Biochemist: The target is a polymer-forming cytoskeletal protein from Gemmatimonadota, possibly a single domain of it: MAIFSNTPREPEANQMRRRTDHTSLSIIAKDLTVTGDLETEGVVKIEGKVKGVIRAKTQALIAPGALVQGDVHTAEAVVGGRVEGNIHATDRVEVQATAEVQGDVFTRRVVVLEGGSVNGSIKMESARDPKAVPKPEPKPVPELGPKG

The starting design is a 90-residue minibinder: SEAPYAEMERAIERFLREIRAARSDEEKRAAADRFKDEMYRRFAGEPDMTDARFNVMTEVTRLLEAGDPAEREERAEELLRRAREARRRR

Backbone model:
Amino acid sequence: MAIFSNTPREPEANQMRRRTDHTSLSIIAKDLTVTGDLETEGVVKIEGKVKGVIRAKTQALIAPGALVQGDVHTAEAVVGGRVEGNIHATDRVEVQATAEVQGDVFTRRVVVLEGGSVNGSIKMESARDPKAVPKPEPKPVPELGPKG
Amino acid sequence: SEAPYAEMERAIERFLREIRAARSDEEKRAAADRFKDEMYRRFAGEPDMTDARFNVMTEVTRLLEAGDPAEREERAEELLRRAREARRRR
């Protein structure tokens, strides 16, 4: 009696040696309030309220009407809502016309659209987020992740 | 004059043609970077499009991570379907 390893061919082809890198999307809905930290290897969309630290490896969207009270760590951030804390985005930050950032922004590239606000410093040189620990290097040092 | 959603659908079609023609992961990433820049520059000033644009960008990320050509094609079809639905709501 044949029992179902009908698909072992594909997993055994071993094309997925880095299987854990599949990007997920997590959504904090508009009427949800989270007290605590969020950590994902993928993408997060905040439509509600978060009181804590957000760590999204690839992308974070803070939607219009959303509130984040805490720091954001990601590669790319799109901010349409309010952030009370610092934003560490290794690649880029977009501050949309509806956004308010109360804190500092650390990134390689930033766009602030007319109407958006950042009440703090924008630091765009090669400084690295201390929590994104690169190999020890003398100062000044360029970012090692993106070459771009 | 032109509907922004129609422009986004055309940008997605161009992106998908570039992905299908790409011969390496580097070429796929370059196509995605150009597409991201276009979404950034062309549509950031359209507040009604923020949600649609973010969903498109999420699907692009998932498309690039697909290792299986069949999964990539399914995600390409999903991307166009979402763009067409967003356009229809206008």

Where do they meet?

Structural biologist: On a face of the target built from strands and neighbouring loops. All the structures and outcomes here are computed predictions, and real binding may differ. From binder helix 3, F54 lies against target L25, V43, K45 and L61, while D51 and R53 form salt bridges with target K45 and E94. From helix 2, Y40 rests on target R92, E94 and V111, and K36 and D37 pair with target E76 and R92. Binder E65 and E71 hydrogen-bond to target T23 and H22, respectively.

Biochemist: What does A44->Y do, in the binder loop after helix 2?

Structural biologist: It is predicted to be very damaging. The alanine touches target L113, whereas the tyrosine mutant cannot be reliably placed on the target. There may be too little room for a ring. The starting design remains the incumbent, our best so far.

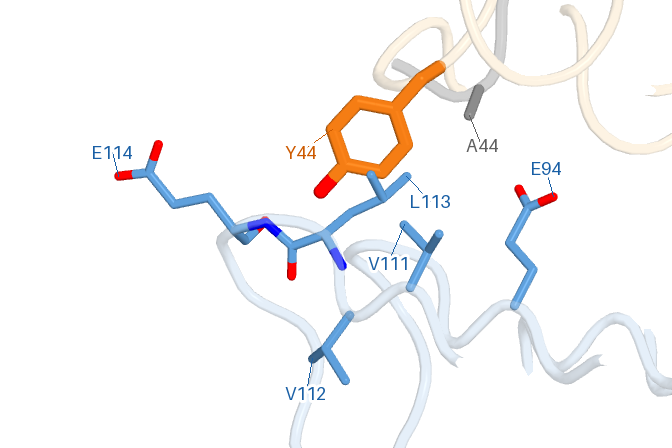
A44->Y overlaid on the earlier pose near target E94, V111 and L113, with the old side chain gray, the new one orange and target residues blue. Throughout, dashed lines are the polar contacts of just the one model drawn; the description keeps to bonds found in a majority of the models.

Biochemist: How about D37->W in helix 2 with R53->M in helix 3?

Structural biologist: That mutant ranks far worse and is dropped. Binder D37 and R53 make salt bridges with target R92 and E94, which neutral replacements cannot supply, and no dependable pose emerges. Lost charge pairing is a plausible cause, as is tryptophan's bulk, but the two mutations cannot be judged separately.

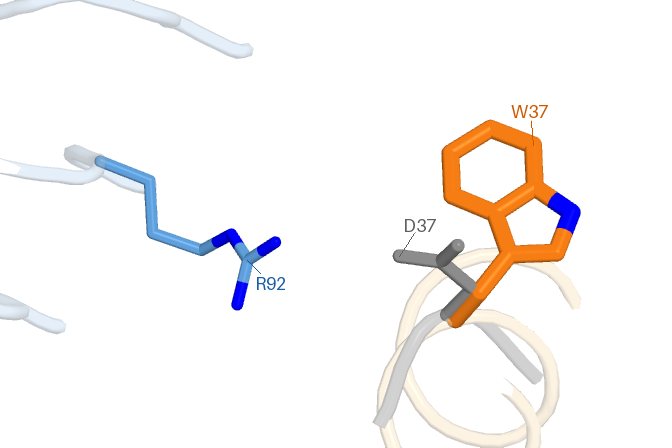
D37->W overlaid on the earlier pose beside target R92.

Biochemist: And N55->Y, in helix 3?

Structural biologist: It is predicted to be helpful, and becomes the incumbent. The asparagine only grazes target K45, but tyrosine lies against target L25, and neighbouring binder F54 gains contact with target Q59. A broad ring probably covers the greasy leucine better than a short polar amide can.

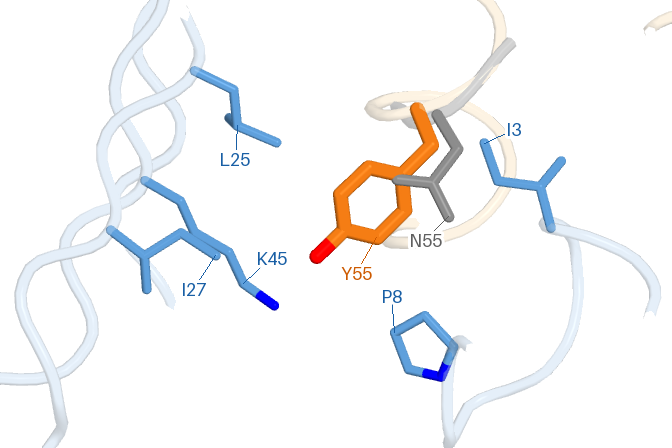
N55->Y with the old binder overlaid on the new pose, near target L25, I27 and K45.

Biochemist: What if that position changes again, Y55->V?

Structural biologist: The mutant ranks worse. Valine makes no lasting contact with the target, the binder shifts, and its F54 loses target Q59. Hydrophobicity alone seems insufficient: valine, like asparagine, is probably too short to cover target L25. Tyrosine stays.

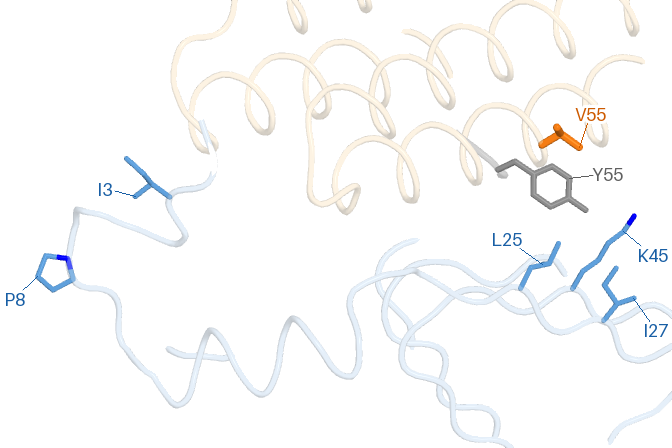
Y55->V near target L25, I27 and K45.

Biochemist: What comes of Y40->F in helix 2 together with T61->A in helix 3?

Structural biologist: The pair is predicted to be advantageous, so both join the incumbent. Binder F40 keeps the tyrosine's contacts with target R92, E94 and V111 and adds V93. Binder A61 still touches target T23 but gives up target T58, and binder F54 now also meets target V44. Each mutation removes a hydroxyl, which might allow a closer fit with less polar surface to bury, but neither can be credited alone.

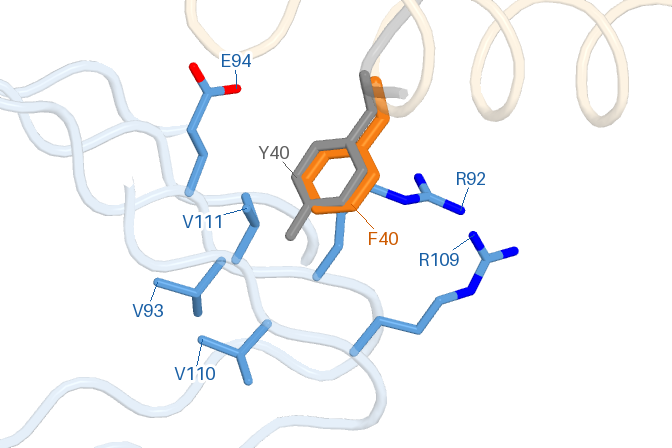
Y40->F near target R92, V93, E94 and V111.

Biochemist: How does F54->M fare, in helix 3?

Structural biologist: It ranks far worse. The phenylalanine spans target L25, V43, V44, K45, Q59 and L61. Methionine retains only K45 and L61 of those, and meets target A63 and V78 with the binder in a different pose. A flexible chain apparently cannot hold the register that a flat, rigid ring does. F54 is kept.

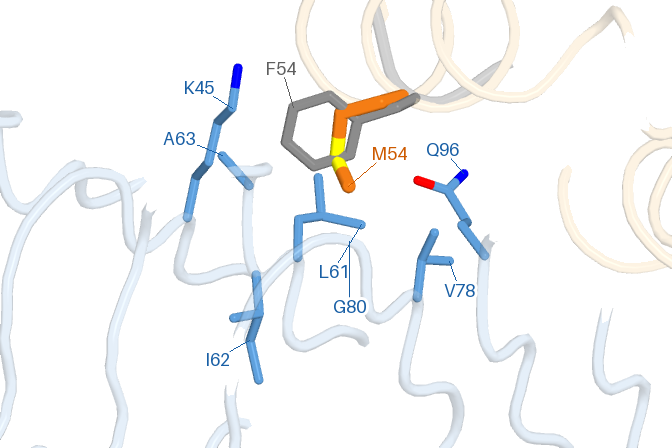
F54->M with the old binder overlaid on the new pose, near target K45, L61, A63 and V78.

Biochemist: Then F54->Y with R62->L, both in helix 3?

Structural biologist: Together they are predicted to be very harmful, and neither is kept. In the incumbent, binder R62 leans on target T23 and hydrogen-bonds to its backbone, which a leucine side chain cannot do. Tyrosine also brings a hydroxyl to the largely nonpolar patch around F54. Either could be responsible, and the mutant's placement is too uncertain to read contacts from.

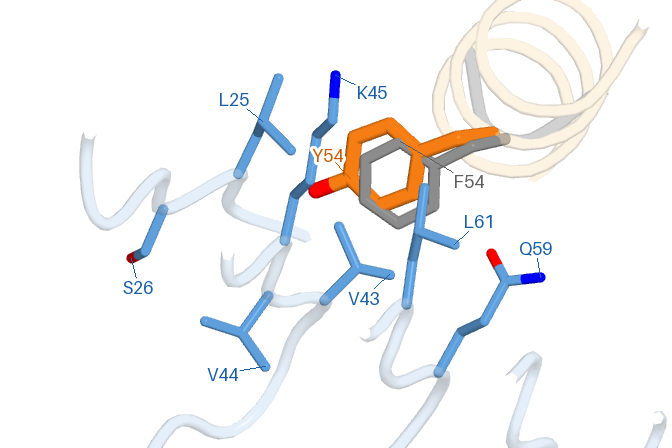
F54->Y overlaid on the earlier pose near target L25, V43, K45, Q59 and L61.

Biochemist: Over in helix 4, what about E71->W?

Structural biologist: It ranks far worse and is discarded. By now binder E71 has no consistent target contact, and tryptophan finds none either. Yet the binder shifts, its F54 losing target V44 and Q59 and its T58 losing target V43. Nothing at position 71 itself explains why.

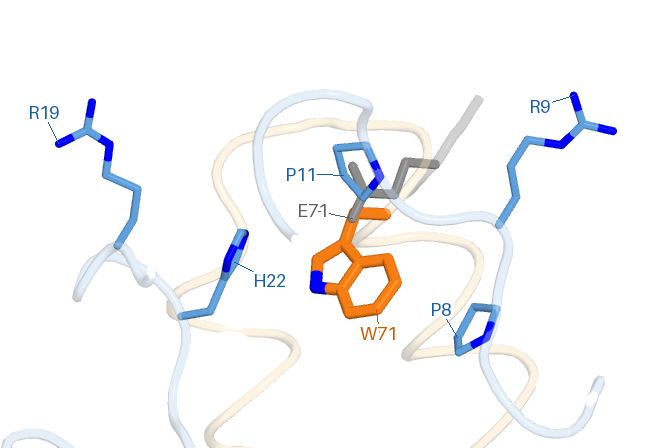
E71->W with target R19 and H22 among the residues nearby.

Biochemist: And E71->D?

Structural biologist: This is also predicted to be very damaging. Aspartate keeps the charge and likewise holds nothing on the target, but the binder adopts another pose. The contacts offer no explanation. Glutamate suits helices better than either replacement, so an effect on the binder's own structure is conceivable, though that is a guess. E71 stays.

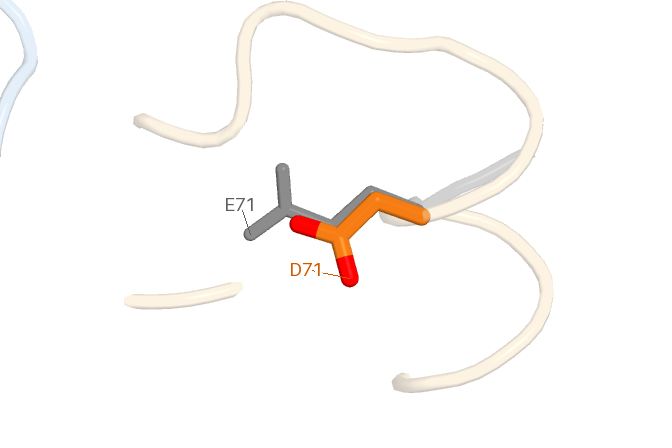
E71->D with the old binder overlaid on the new pose and no target residue close enough to draw.

Biochemist: Back in helix 3, what does F54->L give?

Structural biologist: A mutant that ranks worse. The pose moves, and leucine keeps target K45 and L61 while losing L25, V43, V44 and Q59. Like methionine, it is hydrophobic but covers only part of the original patch, which suggests that the ring's breadth and shape matter. The incumbent keeps phenylalanine.

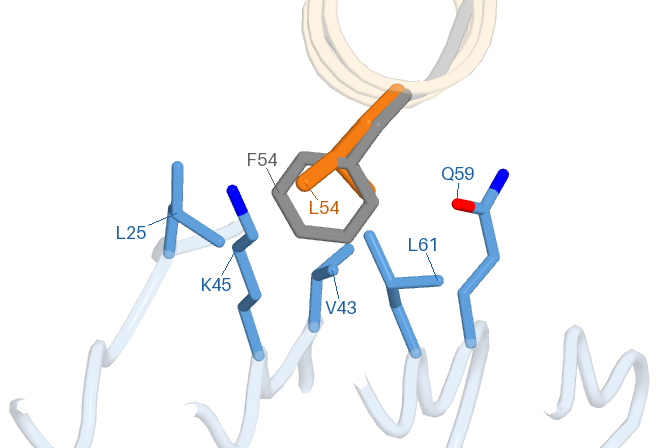
F54->L with the old binder overlaid on the new pose, near target L25, V43, K45, Q59 and L61.

Biochemist: What happens with A44->I in the loop?

Structural biologist: It is predicted to be very harmful. The incumbent's alanine sits against target E94, and with isoleucine there is no trustworthy pose. Since tyrosine has the same effect, I infer that this position needs a small side chain, either to fit against the target or to preserve the loop's shape. Alanine remains.

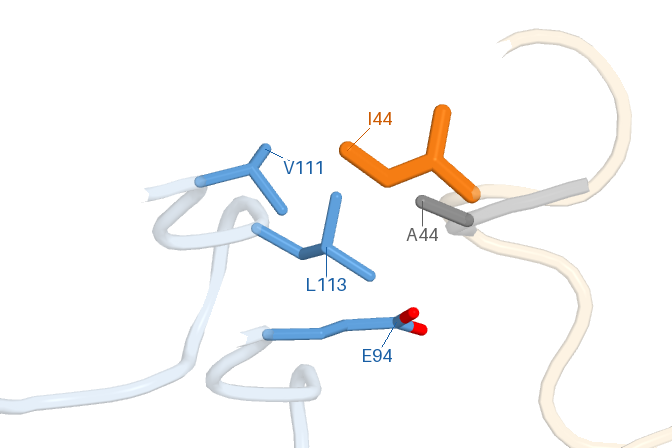
A44->I overlaid on the earlier pose near target E94, V111 and L113.

Biochemist: How about M57->K, in helix 3?

Structural biologist: This mutant ranks better and takes over as the incumbent. Methionine only brushes target Q59 and E76. Lysine lies along Q59 and forms a salt bridge with E76, while binder T58 gains a hydrogen bond to target Q59. Lysine seems to suit this polar spot by combining a long aliphatic stem with a positive tip that complements the glutamate.

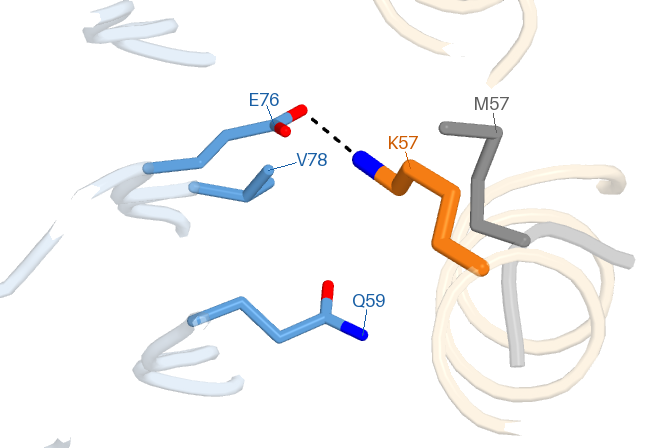
M57->K near target Q59, E76 and V78.

Biochemist: What about R41->E, in helix 2?

Structural biologist: It is predicted to be harmless, ranking about level with the incumbent, and is not adopted. The arginine hardly meets target R109, whereas glutamate rests against it and forms a salt bridge. Binder A44 also picks up target E94. The new charge pair looks attractive, but it may gain little over contact with water.

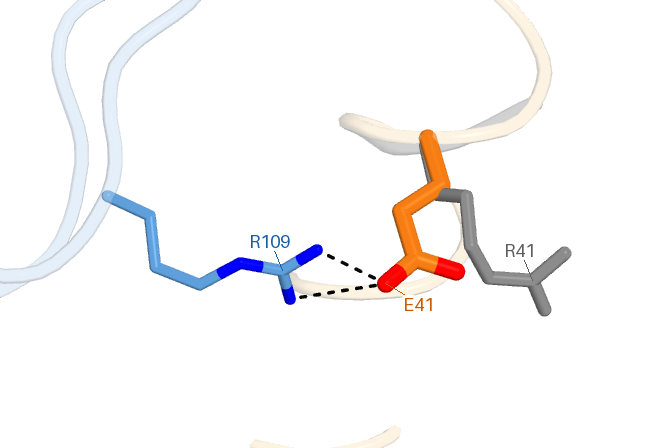
R41->E beside target R109.

Biochemist: And D51->E, in helix 3?

Structural biologist: The ranking is essentially unchanged, so aspartate stays. Both acids form the salt bridge with target K45, but the longer glutamate also comes near the like charge of target E47. Either length appears acceptable, with no evident benefit from extra reach.

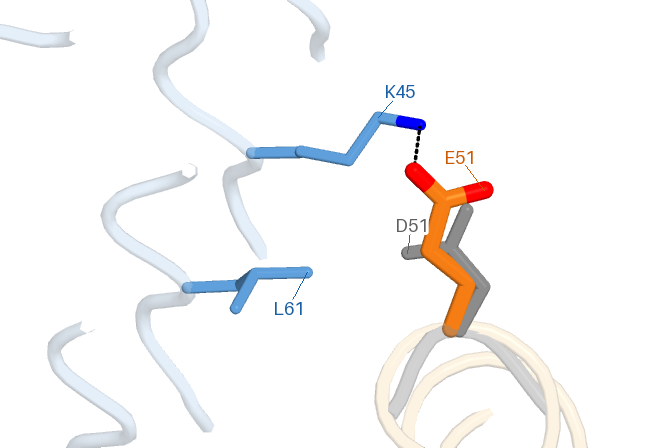
D51->E near target K45 and L61.

Biochemist: What does A3->R do, in helix 1?

Structural biologist: It is predicted to be tolerated, without improving on the incumbent, which keeps alanine. Neither side chain engages the target, as fits a position away from the interface. Binder A44 gains contact with target E94 here too, again with no real change in rank.

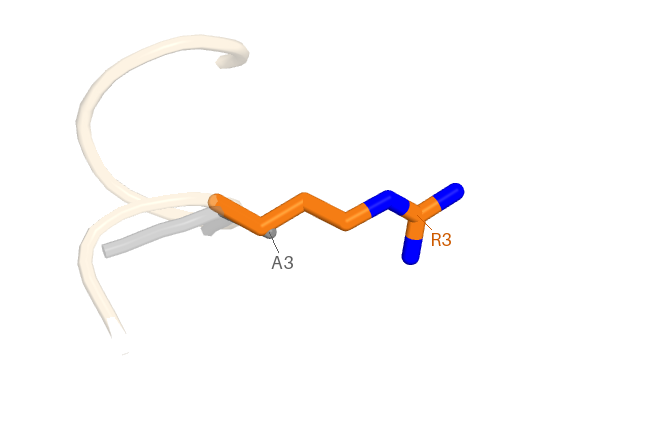
A3->R, with no target residue close enough to draw.

Biochemist: And K57->G in helix 3 with A66->S in the following loop?

Structural biologist: The pair ranks worse and is rejected. Glycine gives up lysine's contact with target Q59 and its salt bridge with target E76. The binder shifts and its T58 loses the hydrogen bond to Q59, although its A44 gains target E94. Position 66 has no stable target contact with either residue. Losing lysine is the likelier cause, especially as glycine tends to destabilize helices, but a contribution from serine cannot be excluded.

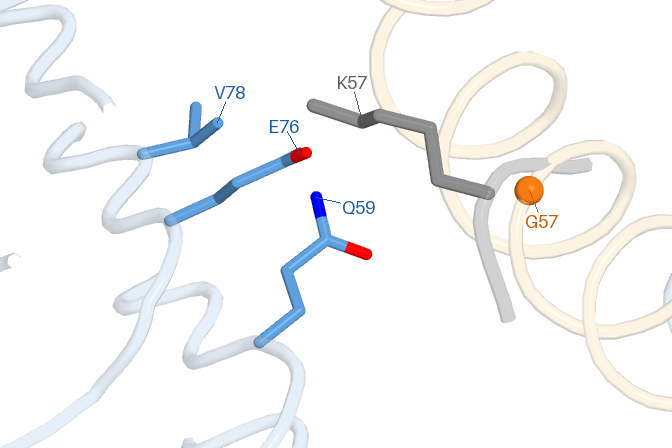
K57->G near target Q59, E76 and V78.

Biochemist: Which design comes out best overall?

Structural biologist: The one carrying Y40->F, N55->Y, M57->K and T61->A. It ranks far better than the start, and its interface is predicted with confidence: SEAPYAEMERAIERFLREIRAARSDEEKRAAADRFKDEMFRRFAGEPDMTDARFYVKTEVARLLEAGDPAEREERAEELLRRAREARRRR

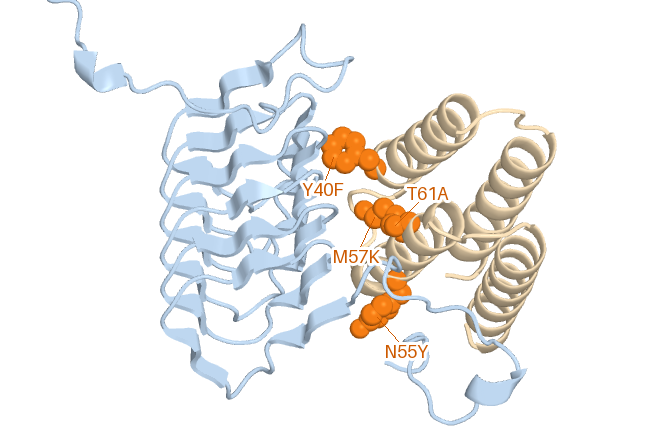
The whole final complex, with the target pale blue, the binder pale orange and side chains that differ from the start as orange spheres.

Biochemist: So what does this target want from a binder?

Structural biologist: The predictions favor an interface carried mainly by helix 3. They prefer phenylalanine at binder position 54, spread over target L25, V43, V44, K45, Q59 and L61, and a large ring such as tyrosine at 55 to cover target L25. Lysine at 57 pairs with target E76, while binder T58 hydrogen-bonds to target Q59. Binder F40 forms another patch around target R92, E94 and V111, and is favored together with the small A61 against target T23.

Around these, the best model matches charges: an acid at binder 51 for target K45, binder R53 for target E94, and binder D37, now paired with target R109. Binder R62 and E65 hydrogen-bond to the backbone of target T23. Of these positions, only 51 is varied on its own.

The predictions argue against bulk at binder 44, aliphatic substitutes for F54, short side chains at 55, and replacing D37 and R53 together with hydrophobic residues. They also favor keeping E71 despite its lack of a steady contact, and they show that an extra salt bridge, as at position 41, need not make a better design.